The starting design was an 80-residue helical minibinder set against a bacterial methylmalonyl-CoA epimerase. Every structure and outcome here was computed, and none was measured.

Target: MRLHHVGLVVKDVEKVARSLEDFLGLTYISGPTEDPIQRVRAIFLELGWGKGLSLELLEPTSEDSPVVKFQRRGGGIHHLCFEVEDIEGEIERLRERGVQLVKEPVPAVGFGGRRIAFLFPVKGFLVELVEKKAPGR

Starting design: DKKEIIKKAKEKLIEKSKDLSGDSKQVVALMYVVIAVGVIDKGMSEDEADKLVDSLIELFKNDDPFEAALEFAKIVQSKQ

Predicted complex (target, then binder):
């Protein structure tokens, strides 16, 4: 299991991204890209020195976005995504520790058909798992 | 200024993490980025950043990157 990316809610994704490129030497990957379902904009940056860790900066695009309340409380770390070898095995291990499974593993287009699952190991803190080897990919 | 606060936090994290394995360094990278964004976006003070680094150093005892990242998230959320 390894970190794939961290999602951070901020006030201004473009301003924060420019500062991170300047201050920390992060590399721009993509965005801003709007998600009309979640009503957020996202910019992705790569931590070249971070062992393949990516950073997703998020901001709401409208007042009815599900992240608006989180942003108003100061934003910050919104979710972690872990890449796992055995997604069903890891879910079972985490559930034995009392971690709540939010959604069973389903294929995700954004990961080329690799399955993803969502869990809440801490109240209000979302963890995403992505399977390392997708069937038929 | 913000750049100097972030630089001091990075130096402390690197110094305290010298003996960590490569996998554990992902968590240090996570810590650094989250602190940097806190300074840039939320105006986290030098004192707040330094105290947060102190709270995170104990996580270096954990060799499991998943468990360390979860404990990190708990610490960050308790300060929000």
């Amino acid at each position: 299991m390894r970190l794939h990316h961290v999602g951070l809610v901020v006030k201004d994704v473009e301003k924060v991204a420019r500062s991170l490129e300047d201050f920390l030497g992060l590399t721009y990957i993509s965005g801003p890209t709007e998600d009309p379902i979640q009503r957020v904009r996202a910019i992705f940056l790569e931590l070249g020195w971070g062992k393949g860790l990516s950073l997703e900066l998020l901001e709401p695009t409208s007042e009815d976005s599900p992240v608006v309340k989180f942003q108003r409380r100061g934003g910050g770390i919104h979710h972690l995504c872990f890449e796992v070898e055995d997604i069903e095995g890891e879910i079972e291990r985490l559930r034995e520790r009392g971690v709540q499974l939010v959604k069973e593993p389903v294929p995700a287009v954004g990961f080329g058909g690799r399955r993803i699952a969502f869990l809440f190991p801490v109240k209000g803190f979302l963890v995403e798992l992505v399977e390392k080897k997708a069937p038929g990919r | 200024d913000k750049k100097e606060i972030i630089k001091k936090a990075k130096e402390k994290l690197i110094e305290k993490s010298k003996d960590l394995s490569g996998d554990s360094k992902q968590v240090v990278a996570l810590m650094y980025v989250v602190i940097a964004v806190g300074v840039i976006d939320k105006g986290m003070s030098e004192d707040e950043a330094d105290k947060l680094v102190d709270s995170l150093i104990e996580l270096f005892k954990n060799d499991d990157p998943f468990e360390a990242a979860l404990e990190f998230a708990k610490i960050v959320q308790s300060k929000q």

Binder helix 2 lay across the target's strands and the helix bearing V16, L20 and F23. Helix 4 covered target I77, F82 and F125, while helix 1 reached target F23 and L24.

Design 1 swapped G to Y at position 22, V to Q at 34 and A to Y at 73. G22 had grazed target K51, V34 had brushed target L8 and I77, and A73 had rested on target F125. Computed binding went down sharply. Y22 hydrogen-bonded to the target K51 backbone and Y73 added target V122, but binder Q26 lost target L3. Added bulk or a polar group near hydrophobic residues may have been responsible.

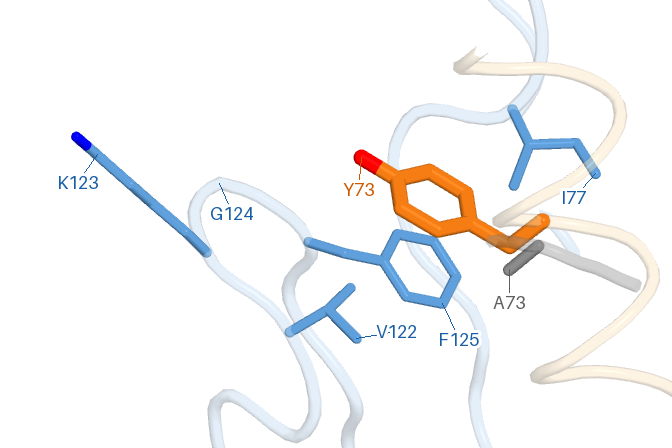
A to Y at position 73 near target V122 and F125, with the old side chain gray, the new one orange and target residues blue. Throughout, dashed lines are the polar contacts of just the one model drawn; some don't hold up in repeat predictions, and the text doesn't count them.

Design 2 changed P to M at position 65 and E to M at 67. P65 had skimmed target F82, and E67 had formed a salt bridge with target R97. Computed binding fell steeply. M65 hardly reached target M1, and M67 lay against R97 without pairing charges. Losing that pairing, or proline's rigidity, could have mattered.

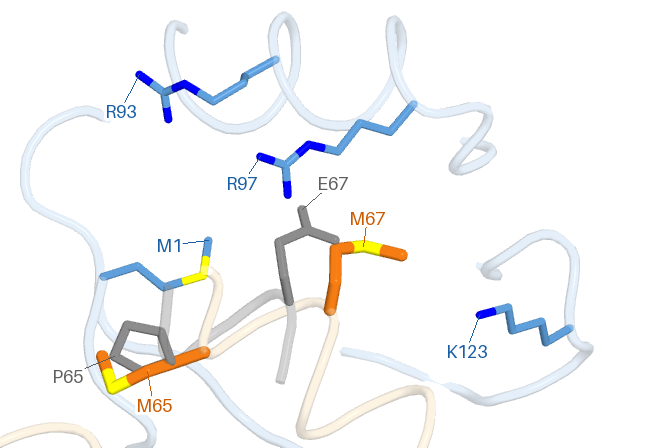
P to M at position 65 and E to M at 67, with target M1 and R97.

Design 3 swapped D to N at position 41, where aspartate touched target V10, K11 and V16 and hydrogen-bonded to the K11 backbone. Computed binding went down. N41 held no lasting contact, suggesting that this backbone site preferred a charged acceptor.

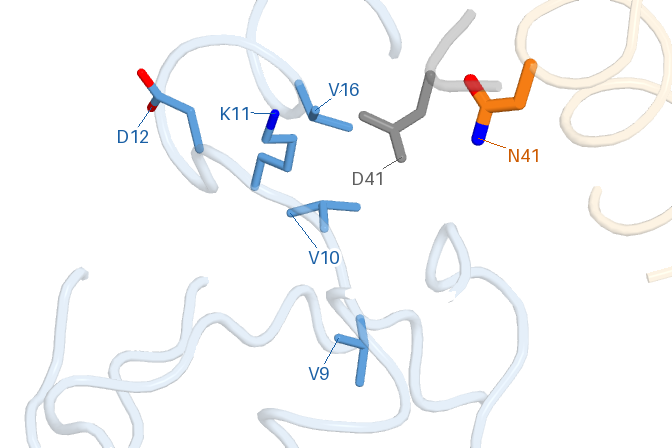
D to N at position 41 beside target V10, K11 and V16.

Design 4 combined I to N at position 40, D to N at 41 and E to L at 67. I40 had nestled among target V16, S19, L20 and F23, while D41 and E67 had held target K11 and R97. The drop in computed binding was large. N40 hydrogen-bonded to S19 but left V16 and L20, N41 disengaged, and the salt bridge vanished. These losses probably added up.

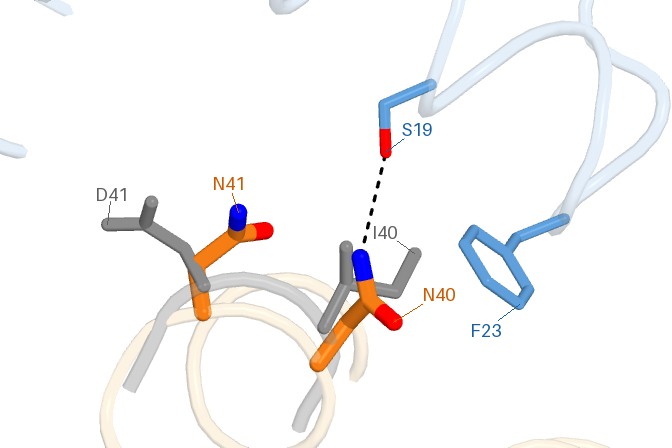
I to N at position 40 and D to N at 41 near target S19 and F23, with the old binder overlaid on the new pose.

Design 5 swapped G to P at position 22, L to Y at 30 and V to L at 33. G22 had grazed target K51, L30 had touched target L3, V6 and L80, and V33 had met target L47 and L55. Computed binding went up, making this the incumbent. Y30 lay along target L3 to V6, L53 and S54, hydrogen-bonding to the backbone of H4, G52 and S54. L33 met target L53, and P22 had no stable partner. Tyrosine's ring and hydroxyl offered a plausible explanation, though no swap was isolated.

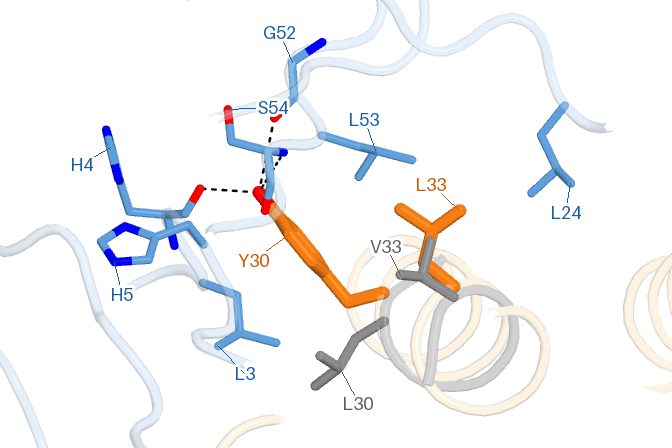
L to Y at position 30 and V to L at 33, with target H4, L53 and S54.

Design 6 changed V to A at position 28, F to Q at 66 and L to I at 70. V28 had lacked a regular partner, F66 had touched target M1 and F82, and L70 had met target L80, V122 and K123. Computed binding held level, and the incumbent stayed. Q66 kept F82 and hydrogen-bonded to the target L3 backbone, while I70 touched target F82 and K123. Gains and losses perhaps cancelled.

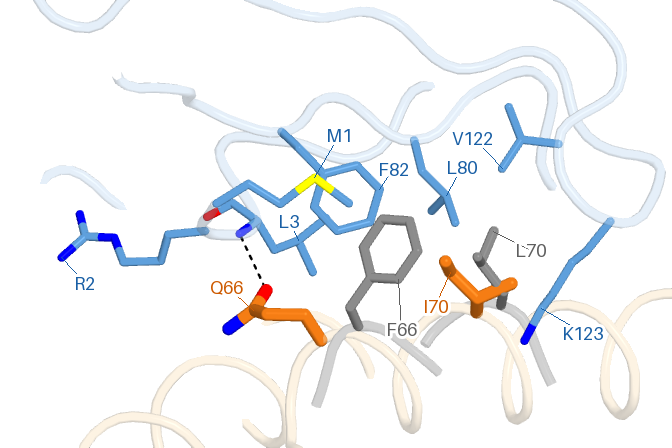
F to Q at position 66 and L to I at 70, with target L3, F82 and K123.

Design 7 swapped Q to N at position 77. Glutamine had leaned on target F125 and hydrogen-bonded to the target I77 backbone. Computed binding rose, and the swap was kept. N77 preserved both interactions and settled against target F70 and I77, so the shorter amide apparently fitted more snugly.

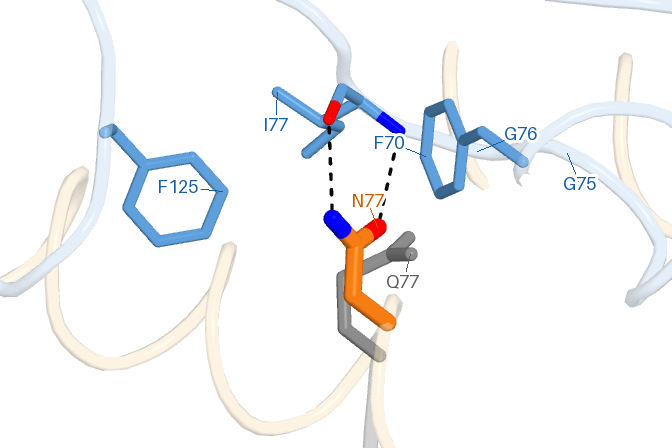
Q to N at position 77 among target F70, I77 and F125.

Design 8 carried I to T at position 6, A to I at 29 and I to K at 40. The old residues had touched, respectively, target L24, L53 and the patch from V16 to F23. Computed binding went far down. The pose shifted, with T6 on target F23 and I29 on target L47 and W49. K40 hydrogen-bonded to target S19 but lost V16 and L20, plausibly because charge suited that greasy patch poorly, although the other swaps may have contributed.

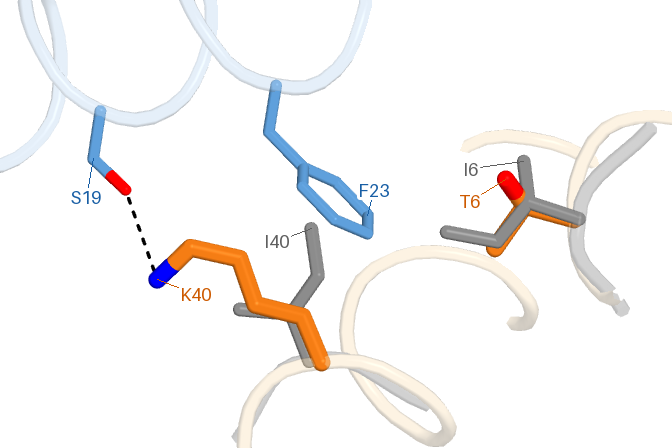
I to K at position 40 and I to T at 6 near target S19 and F23, with the old binder overlaid on the new pose.

Design 9 swapped L to W at position 70 and A to F at 73. L70 had contacted target L80, V122 and K123, and A73 had sat on target I77 and F125. Computed binding dropped heavily. W70 met target V122 and F125, F73 met target I77 and L80, and helix 2 lost packing at target L3 and H4. Two large rings may have crowded the interface.

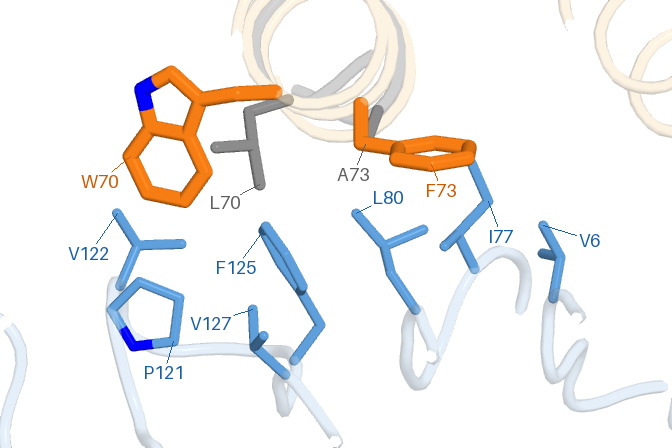
L to W at position 70 and A to F at 73, with target I77, L80, V122 and F125.

Design 10 changed only I to H at position 40, amid target V16, S19, L20 and F23. Computed binding declined. Histidine kept just S19 and F23, as asparagine and lysine had, suggesting that covering V16 and L20 took an aliphatic side chain.

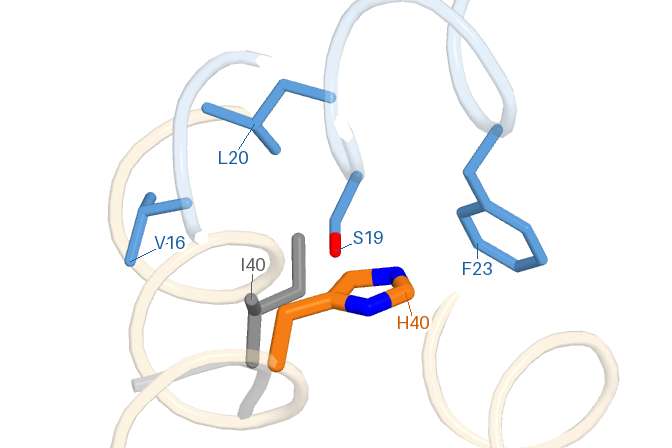
I to H at position 40 against target V16, S19, L20 and F23.

Design 11 swapped E to K at position 71, whose glutamate formed a salt bridge with target K123. Computed binding was essentially unchanged, and the swap was not kept. K71 found no consistent partner, so that bridge seemed dispensable.

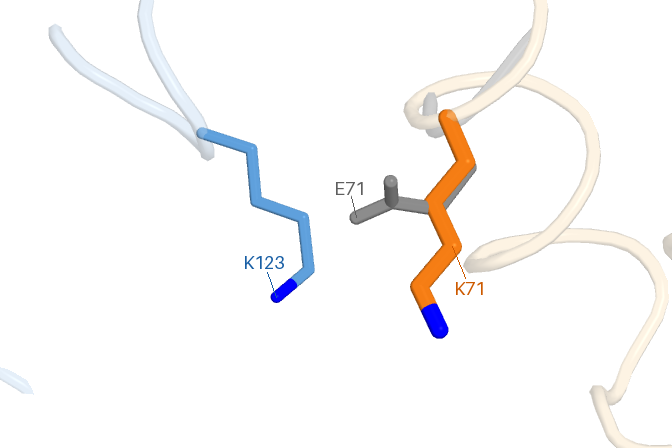
E to K at position 71 beside target K123.

Design 12 combined F to Y at position 66, L to K at 70 and A to N at 73. Together the old residues had covered target M1, I77, L80, F82, V122, K123 and F125. Computed binding went down a long way. Y66 kept only target F82, K70 touched only target F125, and N73 retained alanine's partners. Making this hydrophobic face more polar was the likely cost.

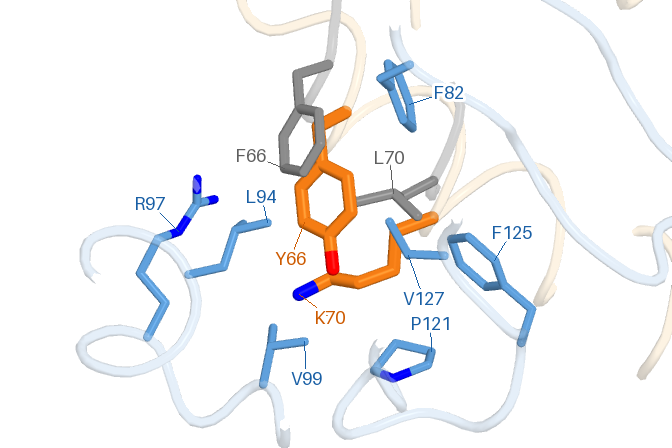
F to Y at position 66 and L to K at 70, with target F82 and F125.

Design 13 swapped K to Q at position 2 and F to Q at 66. K2 had brushed target F23, and F66 had rested on target M1 and F82. Computed binding stayed about level, leaving the incumbent in place. Both glutamines kept those partners, and Q66 hydrogen-bonded to the target M1 backbone, possibly compensating for the lost ring.

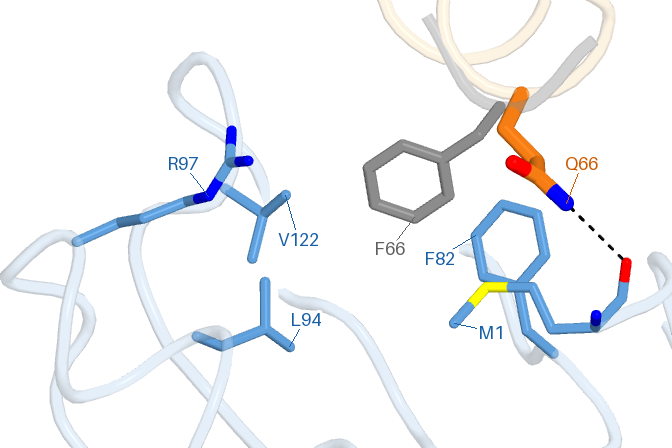
F to Q at position 66 near target M1 and F82.

Design 14 paired K to Q at position 2, near target F23, with L to F at 70, where leucine touched target L80, V122 and K123. Computed binding went up, and both swaps entered the incumbent. Binder F70 kept leucine's partners and added target F82, F125 and V127. Q2 still only brushed F23, so fuller packing by the ring was the likelier cause, though it was not tested alone.

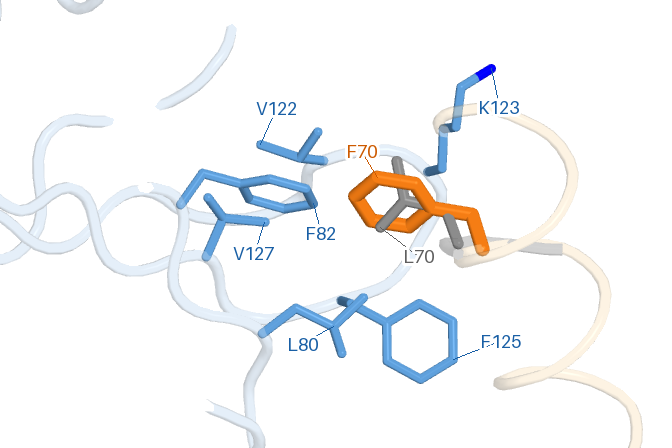
L to F at position 70 among target L80, F82, V122, F125 and V127.

Design 15 changed V to I at position 34, F to I at 70 and K to E at 74. V34 had touched target L8 and I77, binder F70 had filled the site just described, and K74 had met target F125. Computed binding fell. I34 lost target I77, E74 added target K123, and I70 gave up target F82, F125 and V127. Underfilling that site probably contributed.

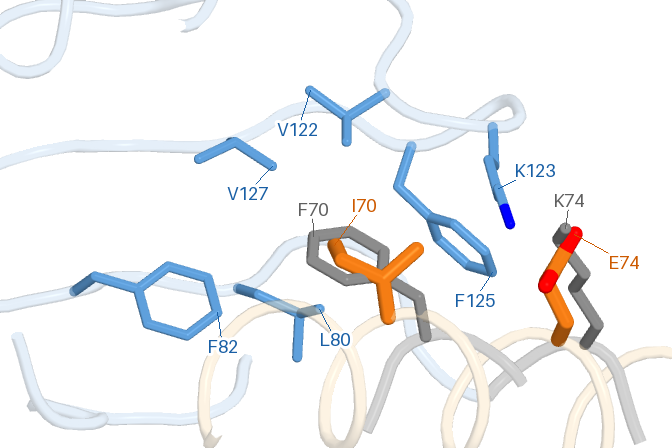
F to I at position 70 and K to E at 74, with target F82, K123, F125 and V127.

Design 16 swapped L to A at position 33, where leucine now only grazed target L24, L26, L47 and L55. Computed binding went down. Alanine's contacts were similarly faint and did not explain the result, although binder Q26 lost its hydrogen bond to target L3.

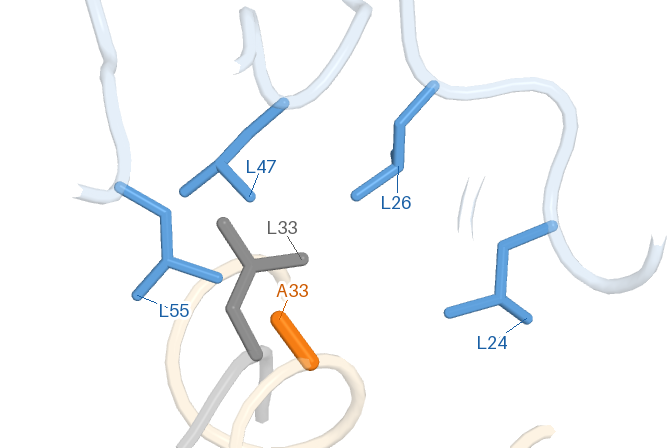
L to A at position 33 near target L24, L26, L47 and L55.

Design 14 was the best overall, with computed binding far above the start and a confidently predicted interface. It carried Q2, P22, Y30, L33, F70 and N77.

Final design: DQKEIIKKAKEKLIEKSKDLSPDSKQVVAYMYLVIAVGVIDKGMSEDEADKLVDSLIELFKNDDPFEAAFEFAKIVNSKQ

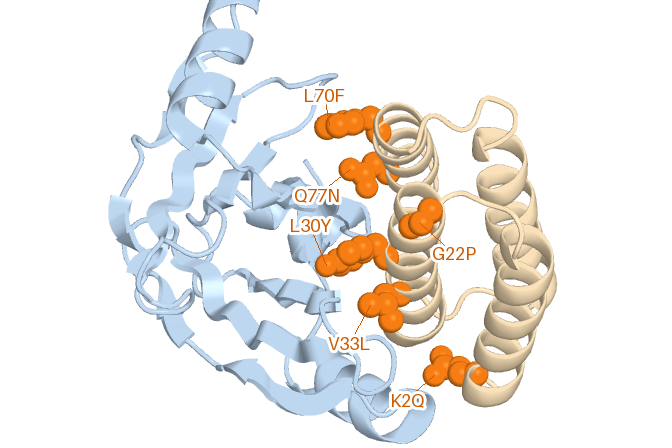
The final complex, with the target pale blue, the binder pale orange and side chains changed from the start as orange spheres.

The predictions favored a hydrophobic interface on binder helices 2 and 4, pinned by hydrogen bonds to the target backbone. On helix 2, that meant tyrosine at 30 reaching target H4 and S54, leucine over alanine at 33, aliphatic I40 against target V16 and L20, and aspartate at 41 for target K11. On helix 4, it meant phenylalanine at 70 among target L80, F82 and F125, and a short amide at 77. Binder position 66 tolerated glutamine, and 71 tolerated charge reversal. The predictions disfavored polar residues at 40 and a neutral amide at 41. Tryptophan or lysine at 70 and larger residues at 73 also looked best avoided, though these appeared only alongside other swaps.